# Nanobody substitutions against a PqqD family protein

The target is a PqqD family protein from a Clostridiales bacterium.

Target sequence: MKIKKGFVLRKVGGENIVVPVGEMSKSFHGMIKLNETGGFLWNFFLKEQSEEEAVAALLGEYEVSREEAERDVERFAEILRSNAFAE

Starting nanobody, numbered sequentially along the chain: QVQLQESGGGLVQPGGSLRLSCAASGFTSSIYLMRWYRQAPGEEREFVAFILIGGLMENYADSVKGRFTISRDNGKNTLYLQMNSLKPEDTAVYFCVAKARGRPDSWGQGTQVTVSS

Structure prediction before any mutation:
Amino acid sequence: MKIKKGFVLRKVGGENIVVPVGEMSKSFHGMIKLNETGGFLWNFFLKEQSEEEAVAALLGEYEVSREEAERDVERFAEILRSNAFAE
Amino acid sequence: QVQLQESGGGLVQPGGSLRLSCAASGFTSSIYLMRWYRQAPGEEREFVAFILIGGLMENYADSVKGRFTISRDNGKNTLYLQMNSLKPEDTAVYFCVAKARGRPDSWGQGTQVTVSS
Repeated sequence: MKIKKGFVLRKVGGENIVVPVGEMSKSFHGMIKLNETGGFLWNFFLKEQSEEEAVAALLGEYEVSREEAERDVERFAEILRSNAFAE
Repeated sequence: QVQLQESGGGLVQPGGSLRLSCAASGFTSSIYLMRWYRQAPGEEREFVAFILIGGLMENYADSVKGRFTISRDNGKNTLYLQMNSLKPEDTAVYFCVAKARGRPDSWGQGTQVTVSS
């Protein structure tokens, strides 16, 4: 799973904001806000990665349970696929 | 098997605020995404905002960004839409939608928002 090119993640006032740029700005309209975990996962999936690798990365970076990390990754991956953010 | 009930609509003057609520009941454990849509008379439904369960991601249409905030109660299956700086163009029926794994989307009946002086 890998996020499509054409998005830029910026930290603005402590919030993670994703906006479309270039060609993507013509087909995608709107603003995406990510919490800290969501921003971490967004950056992680800028390269081709598996969901298992994302769970491991969360467990290594944050104090969260495996169950919590698995739920977050599952939900994040589903939205990426359903909204066509991923390649 | 998920039932959604919107509330909080009404008549408000331009520049005013409203807070919409959507209570989810029934088989809610597999809901992973909740959304607001709106439909003005004679128009197609328009996406307003979504929130991913767990709070990882929120998404807002350009027409409402900076004015509307989607949120969810951590301990309840209640979705909110805080609408500020309302404009006549925001006049519509607002629908709550829940997306659950392996099930068709669930839609509420809608709540009317009218912005007029």

Every structure and change in binding here comes from computation, not measurement.

## Trial 1: S30→G and L56→M

The binder's S30, in CDR1, has no steady target contact. Its L56, in CDR2, pairs backbones with target N35 and lies against T37, G38, D72 and F76. Is the variant with S30→G and L56→M predicted to be the better binder?

Yes, it is predicted better and becomes the reference, the best design so far, on which the next trial builds. M56 keeps leucine's contacts and also packs against N35, while G30 makes no steady contact. Flexible methionine may fit the site more closely, but neither substitution is tested alone.

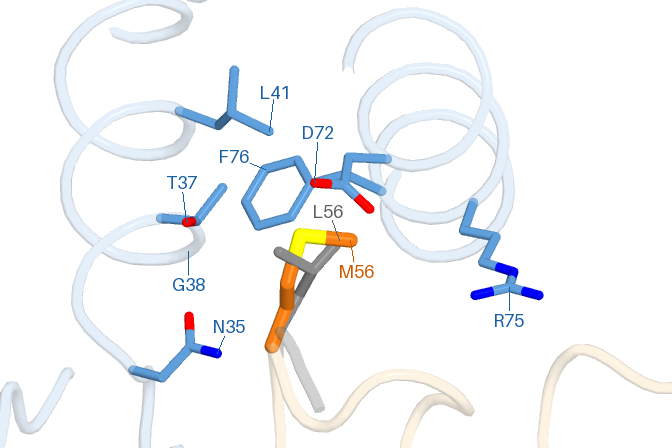
L56→M near target N35, T37, G38, D72 and F76, with the old side chain gray, the new one orange and target residues blue. Only one of the repeated predictions is pictured each time, with dashes for its possible hydrogen bonds; the description keeps to bonds found in a majority of the models.

## Trial 2: L52→R and R101→T

In CDR2, L52 rests on the target's helical R75, F76 and I79. In CDR3, R101 forms a salt bridge with target E74. Do L52→R and R101→T improve affinity?

No, predicted affinity drops sharply, and no reliable pose emerges. Arginine at 52 would put a positive charge beside target R75 and two nonpolar residues, a plausible clash, though the threonine may also contribute.

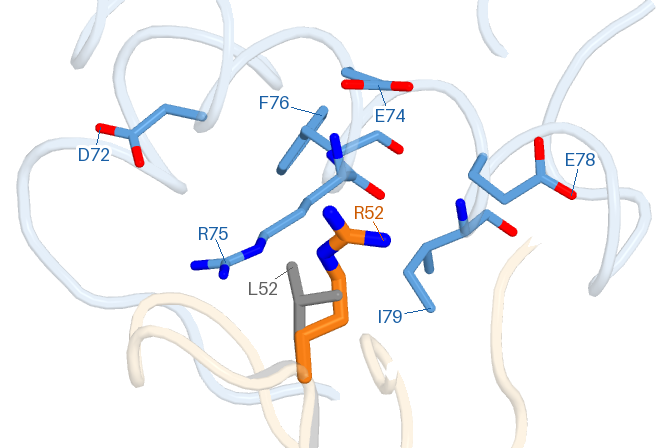
L52→R, overlaid on the reference pose, near target R75, F76 and I79.

## Trial 3: K99→Y

The binder's K99, in CDR3, has no lasting contact with the target. Could K99→Y give a tighter hold?

No, the predicted hold is looser. Tyrosine finds no steady partner either, so the contacts do not explain the loss.

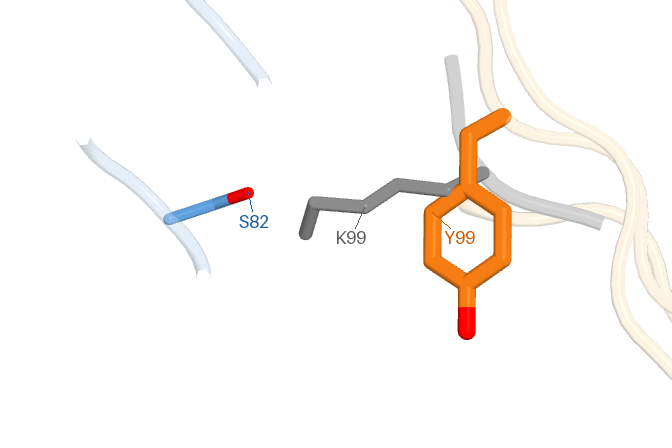
K99→Y near target S82.

## Trial 4: F50→M

F50, in CDR2, leans on target I79 and N83. How should the F50→M variant rank against the reference?

It is level in predicted binding, so F50 stays. Methionine keeps the I79 contact but loses N83, suggesting that nonpolar cover for I79 matters more than the ring itself.

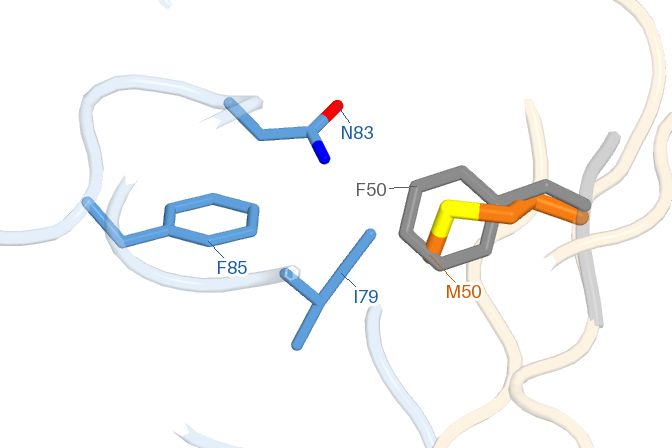
F50→M near target I79, N83 and F85.

## Trial 5: N59→D

N59, in CDR2, hydrogen-bonds to the backbone of target M31 and touches I32, both on a strand. Is the N59→D variant predicted to bind better?

No, it is predicted far worse and cannot be placed with confidence. Aspartate has nearly the same shape, so the likely trouble is a negative charge beside nonpolar side chains and backbone carbonyls.

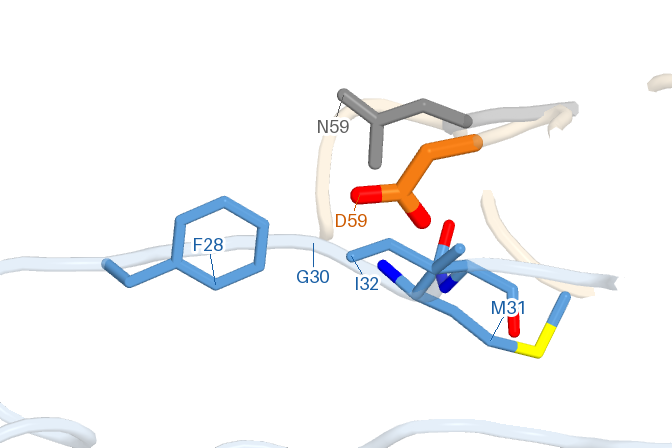
N59→D, overlaid on the reference pose, near target F28, M31 and I32.

## Trial 6: Y32→S

Y32, in CDR1, lies against target E78 and hydrogen-bonds to it. Does Y32→S improve affinity?

No, predicted affinity drops. Serine only grazes E78 and is probably too short to cover this part of the helix.

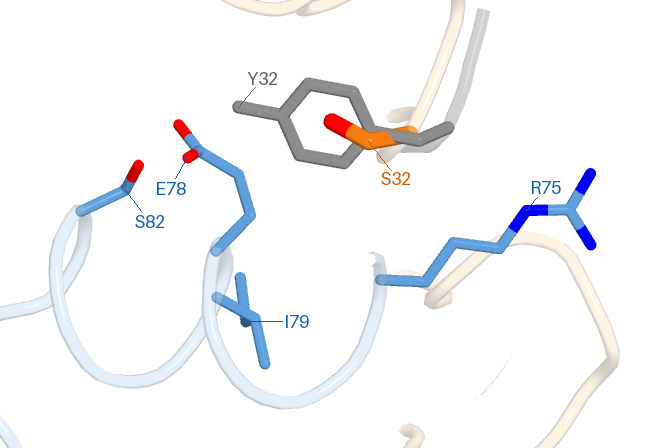
Y32→S near target R75, E78 and I79.

## Trial 7: Y32→F and G54→T

The binder's Y32 bonds to target E78, while G54, in CDR2, just brushes N35 and R75. Could Y32→F with G54→T tighten the hold?

No, the modelled hold is looser. F32 lies against R75 and E78 without the hydrogen bond, T54 only skims N35, D72 and R75, and binder M57 loses contact with target W42. The missing hydroxyl could matter, or threonine may strain a loop that suits glycine. The trial cannot separate the two.

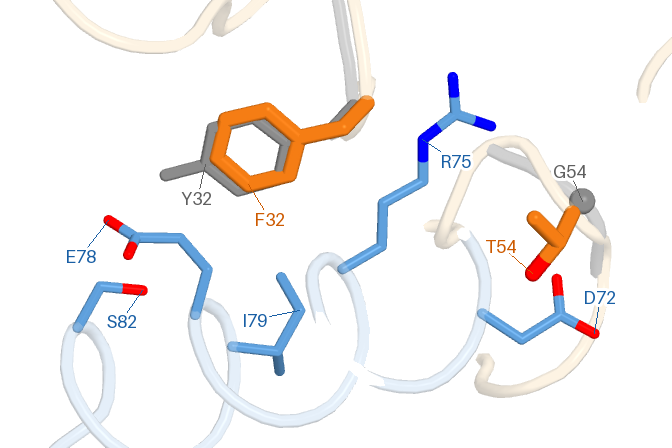
Y32→F and G54→T near target D72, R75 and E78.

## Trial 8: R101→G

The binder's R101 pairs its charge with target E74. Where should R101→G rank?

It falls far below the reference in predicted binding, with no dependable pose. Glycine leaves no side chain to engage the target and may make CDR3 too flexible, though the cause is uncertain.

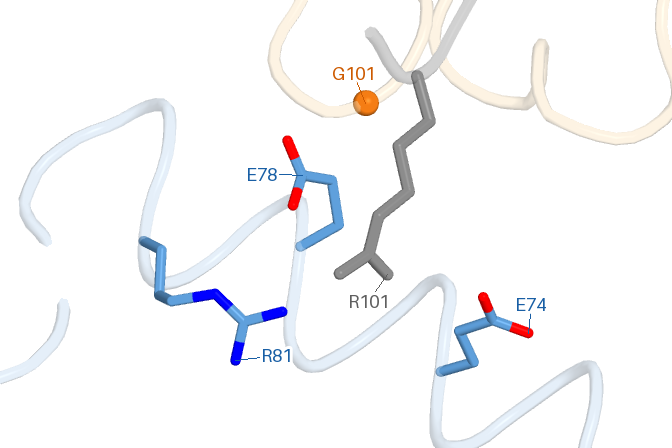
R101→G, near target E74, E78 and R81.

## Trial 9: N59→Q

The binder's N59 bonds to the backbone of target M31 and contacts I32. Is N59→Q predicted to make the better binder?

No, it is predicted comparable, and the reference stands. The longer amide still touches I32 and bonds to the backbone of H29 instead. Set beside aspartate, this suggests that neutrality matters more than the exact bonding partner.

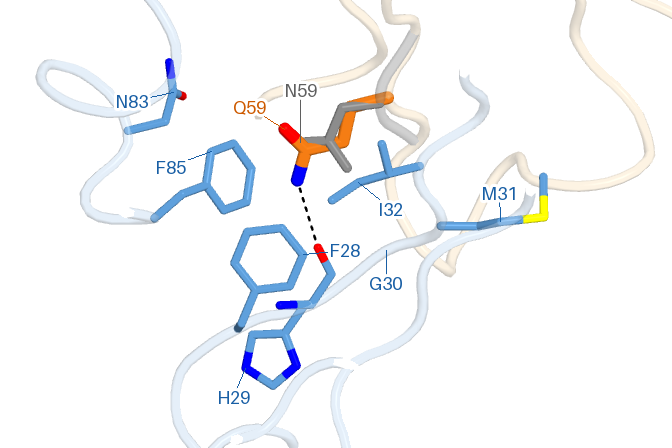
N59→Q near target H29, M31 and I32.

## Trial 10: Y32→M

The binder's Y32 offers target E78 both a ring and a hydrogen bond. Does Y32→M raise affinity?

No, predicted affinity is steady, and tyrosine is kept. Methionine gives up the bond but stretches across E74, R75 and E78. Broader packing apparently compensates, which short serine cannot manage.

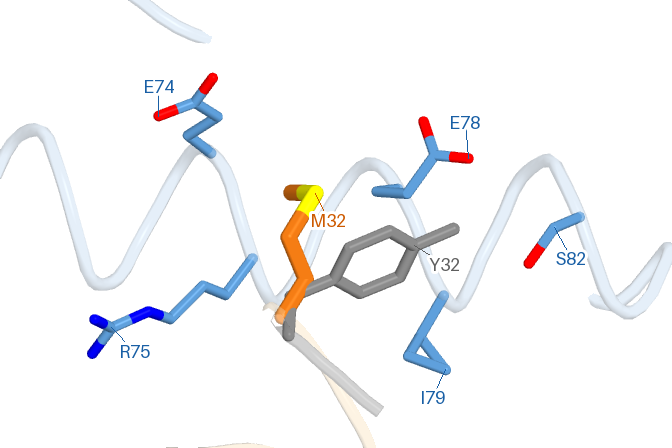
Y32→M near target E74, R75 and E78.

## Trial 11: I53→Q and M56→N

In CDR2, I53 touches target R75 and bonds to it through the backbone. M56 pairs backbones with target N35 and nestles among T37, G38, D72 and F76. Could I53→Q with M56→N give a tighter hold?

No, the predicted hold is far looser, and the pose is uncertain. Two nonpolar side chains become amides, which probably pack less well and cost more to pull out of water. Their separate shares are unknown.

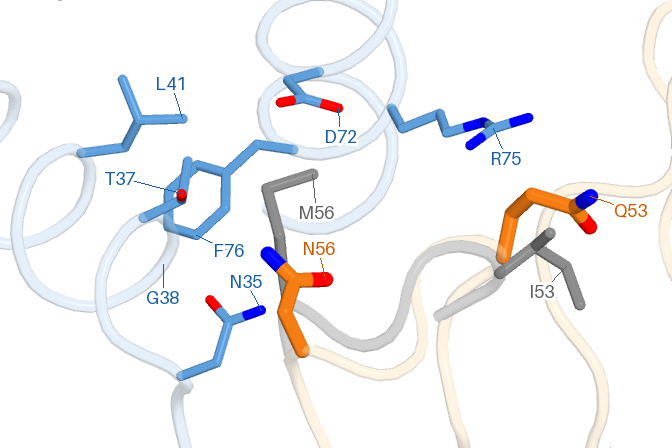
M56→N and I53→Q, overlaid on the reference pose, near target N35, T37, R75 and F76.

## Trial 12: E58→F

E58, in CDR2, holds target K33 through a backbone hydrogen bond and a salt bridge. How should E58→F rank?

It lands far below the reference in predicted binding, without a trustworthy pose. Phenylalanine cannot form the salt bridge, and its bulk may disturb the strand pairing.

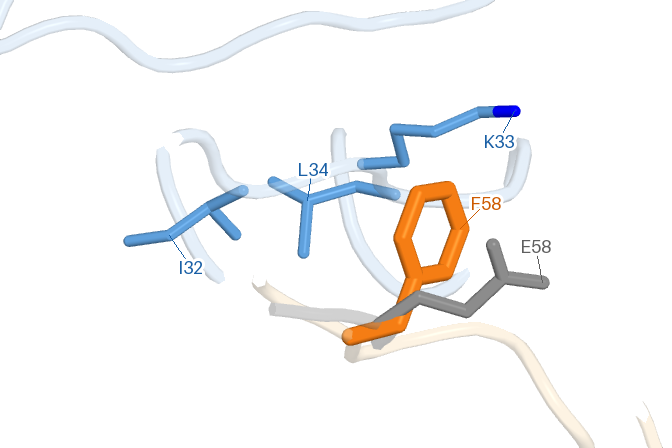
E58→F, overlaid on the reference pose, near target I32, K33 and L34.

## Trial 13: L52→F and R101→N

The binder's L52 sits on target R75, F76 and I79, and R101 bridges to E74. Is the variant with L52→F and R101→N predicted to be better?

No, it is predicted far worse, and its placement is unreliable. A ring at 52 could crowd the helix, but this trial alone cannot say which substitution is responsible.

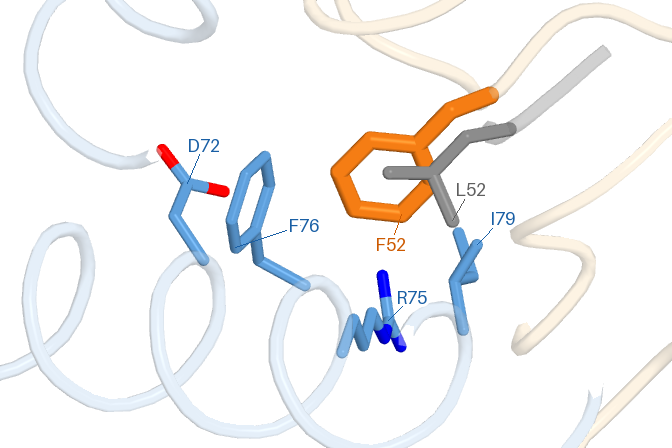
L52→F near target D72, R75, F76 and I79.

## Trial 14: Y32→K and N59→E

The binder's Y32 engages target E78, and N59 meets M31 and I32. Do Y32→K and N59→E improve affinity?

No, predicted affinity falls steeply, with no convincing pose. Lysine might pair with E78, but would also sit near R75. Glutamate repeats the negative charge of N59→D, making it a suspect, though it is not isolated here.

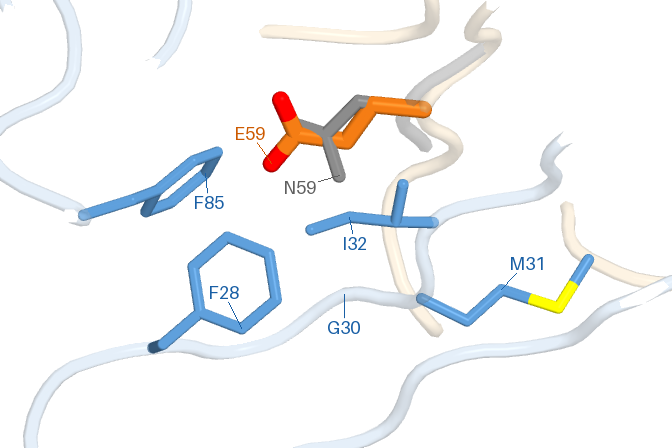
N59→E near target F28, M31 and I32.

## Trial 15: L33→F and G55→D

L33, in CDR1, touches target I79, and the backbone of G55, in CDR2, bonds to target N35. Could L33→F with G55→D tighten the hold?

No, the computed hold is much looser, and no pose is well supported. The ring may be too large beside I79, or aspartate may distort the backbone that meets N35.

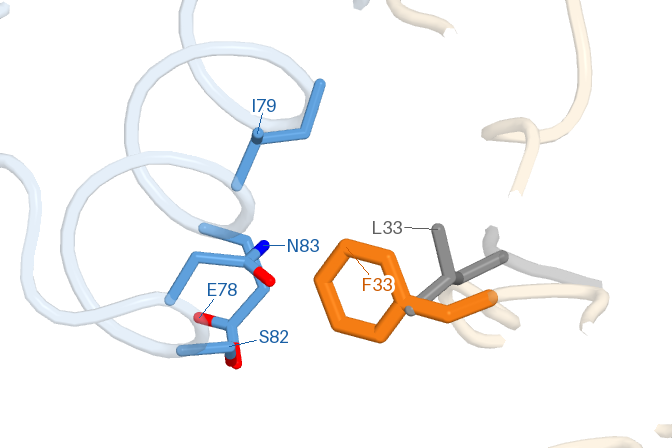
L33→F near target E78, I79, S82 and N83.

## Trial 16: R101→N

The binder's R101 still makes its salt bridge to target E74. How should R101→N alone rank?

It rises far above the reference in predicted binding and takes its place. N101 hydrogen-bonds to target R75, and binder G54 gains a backbone bond to N35. Meanwhile, binder M56 loses its packing against N35 and G38, and N59 loses its bond to M31.

The salt bridge is evidently dispensable. A short, neutral amide may suit the neighborhood of R75 better than another arginine, while supplying a bond that glycine's missing side chain cannot. This also points to L52→F as the problem in trial 13.

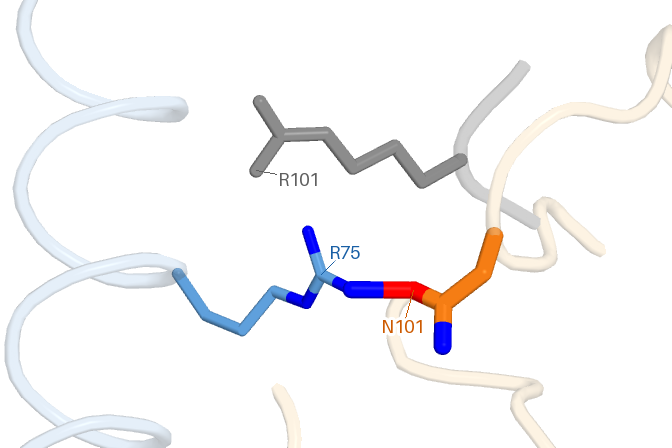
R101→N near target R75, with the earlier binder overlaid on the new pose.

## Trial 17: Y32→G and I53→P

The binder's Y32 now lies on target R75 and E78, bonding to the latter, and I53 touches R75. Is the variant with Y32→G and I53→P predicted to bind better?

No, it is predicted far worse. G32 hardly reaches R75, although P53 keeps that contact. Binder N59 gains packing on target I32, but L52 loses F76, M56 loses T37 and N101 loses its bond to R75. Removing the ring and stiffening CDR2 may together unsettle the fit along the helix.

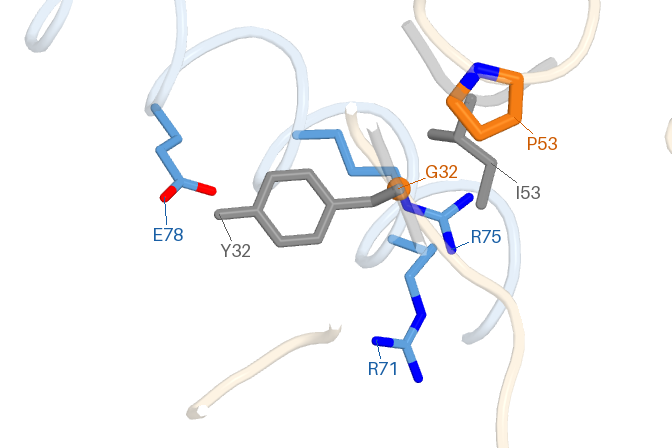
Y32→G and I53→P near target R71, R75 and E78.

## Trial 18: N59→V

In the current reference, N59 only brushes target F28, M31, I32, N83 and F85. Does N59→V improve affinity?

Yes, predicted affinity improves, and this becomes the reference. V59 settles against target F28 and I32, and binder M56 regains its packing on N35 and G38. Binder Y32 loses its bond to E78, L52 its contact with F76, and I53 its packing on R75. The patch around 59 seems to tolerate neutral amides, reject acids and prefer a compact hydrophobic group.

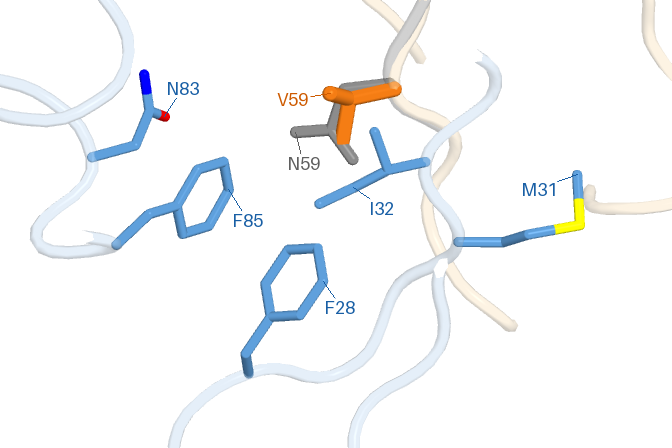
N59→V near target F28, M31, I32 and F85.

## Trial 19: L52→F

The binder's L52 now rests on target R75 and I79. Could L52→F give a tighter hold?

No, the predicted hold is looser, so leucine stays. F52 adds contact with target F76, and binder Y32 recovers its bond to E78. These gains do not explain the decline, though a ring too bulky for the site would also fit trial 13.

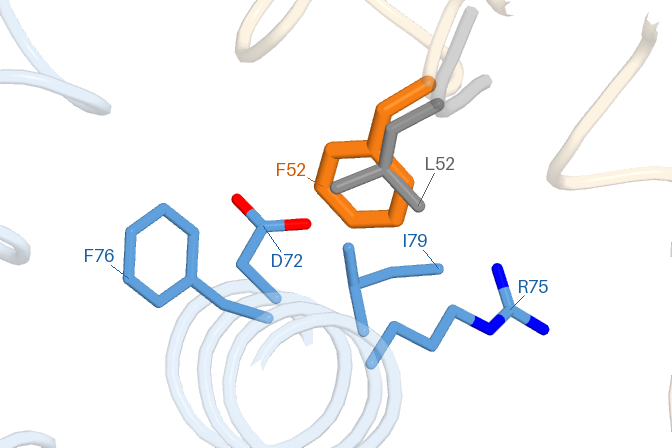
L52→F near target D72, R75, F76 and I79.

## What the target wants from a binder

The best design carries S30→G, L56→M, N59→V and R101→N. It is predicted to bind far better than the start, with a confidently modelled interface.

Final sequence: QVQLQESGGGLVQPGGSLRLSCAASGFTSGIYLMRWYRQAPGEEREFVAFILIGGMMEVYADSVKGRFTISRDNGKNTLYLQMNSLKPEDTAVYFCVAKANGRPDSWGQGTQVTVSS

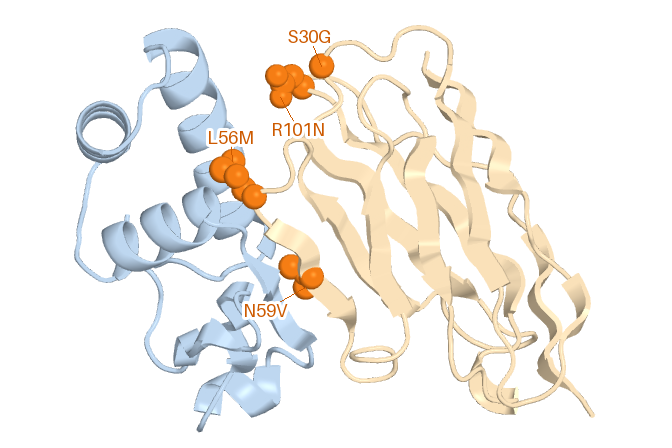
The final complex, with the target pale blue, the binder pale orange and side chains that differ from the start as orange spheres.

The predictions favor a binder that runs along the target's strand and its flanking loops. The backbones of binder G55, M56, E58, Y60 and D62 bond to target N35, K33, M31 and H29. Nonpolar side chains fill in beside them: M56 against T37, G38 and F76, M57 against I32, L34, F76 and I79, and V59 against F28 and I32.

On the helix, they favor covering target I79 with binder L33, L52 and phenylalanine or methionine at 50. Position 32 needs enough length to lie across R75 and E78, as tyrosine and methionine do. Asparagine is the best residue tried at 101, although its bond to R75 is not among the final design's steady contacts.

The predictions argue against acids at binder position 59, very small residues at 32, phenylalanine at 52 or 58, tyrosine at 99 and glycine at 101. Arginine at 52, amides at 53 and 56, and replacements for L33, G54 and G55 also fare poorly, but only in paired substitutions, so those warnings are less certain.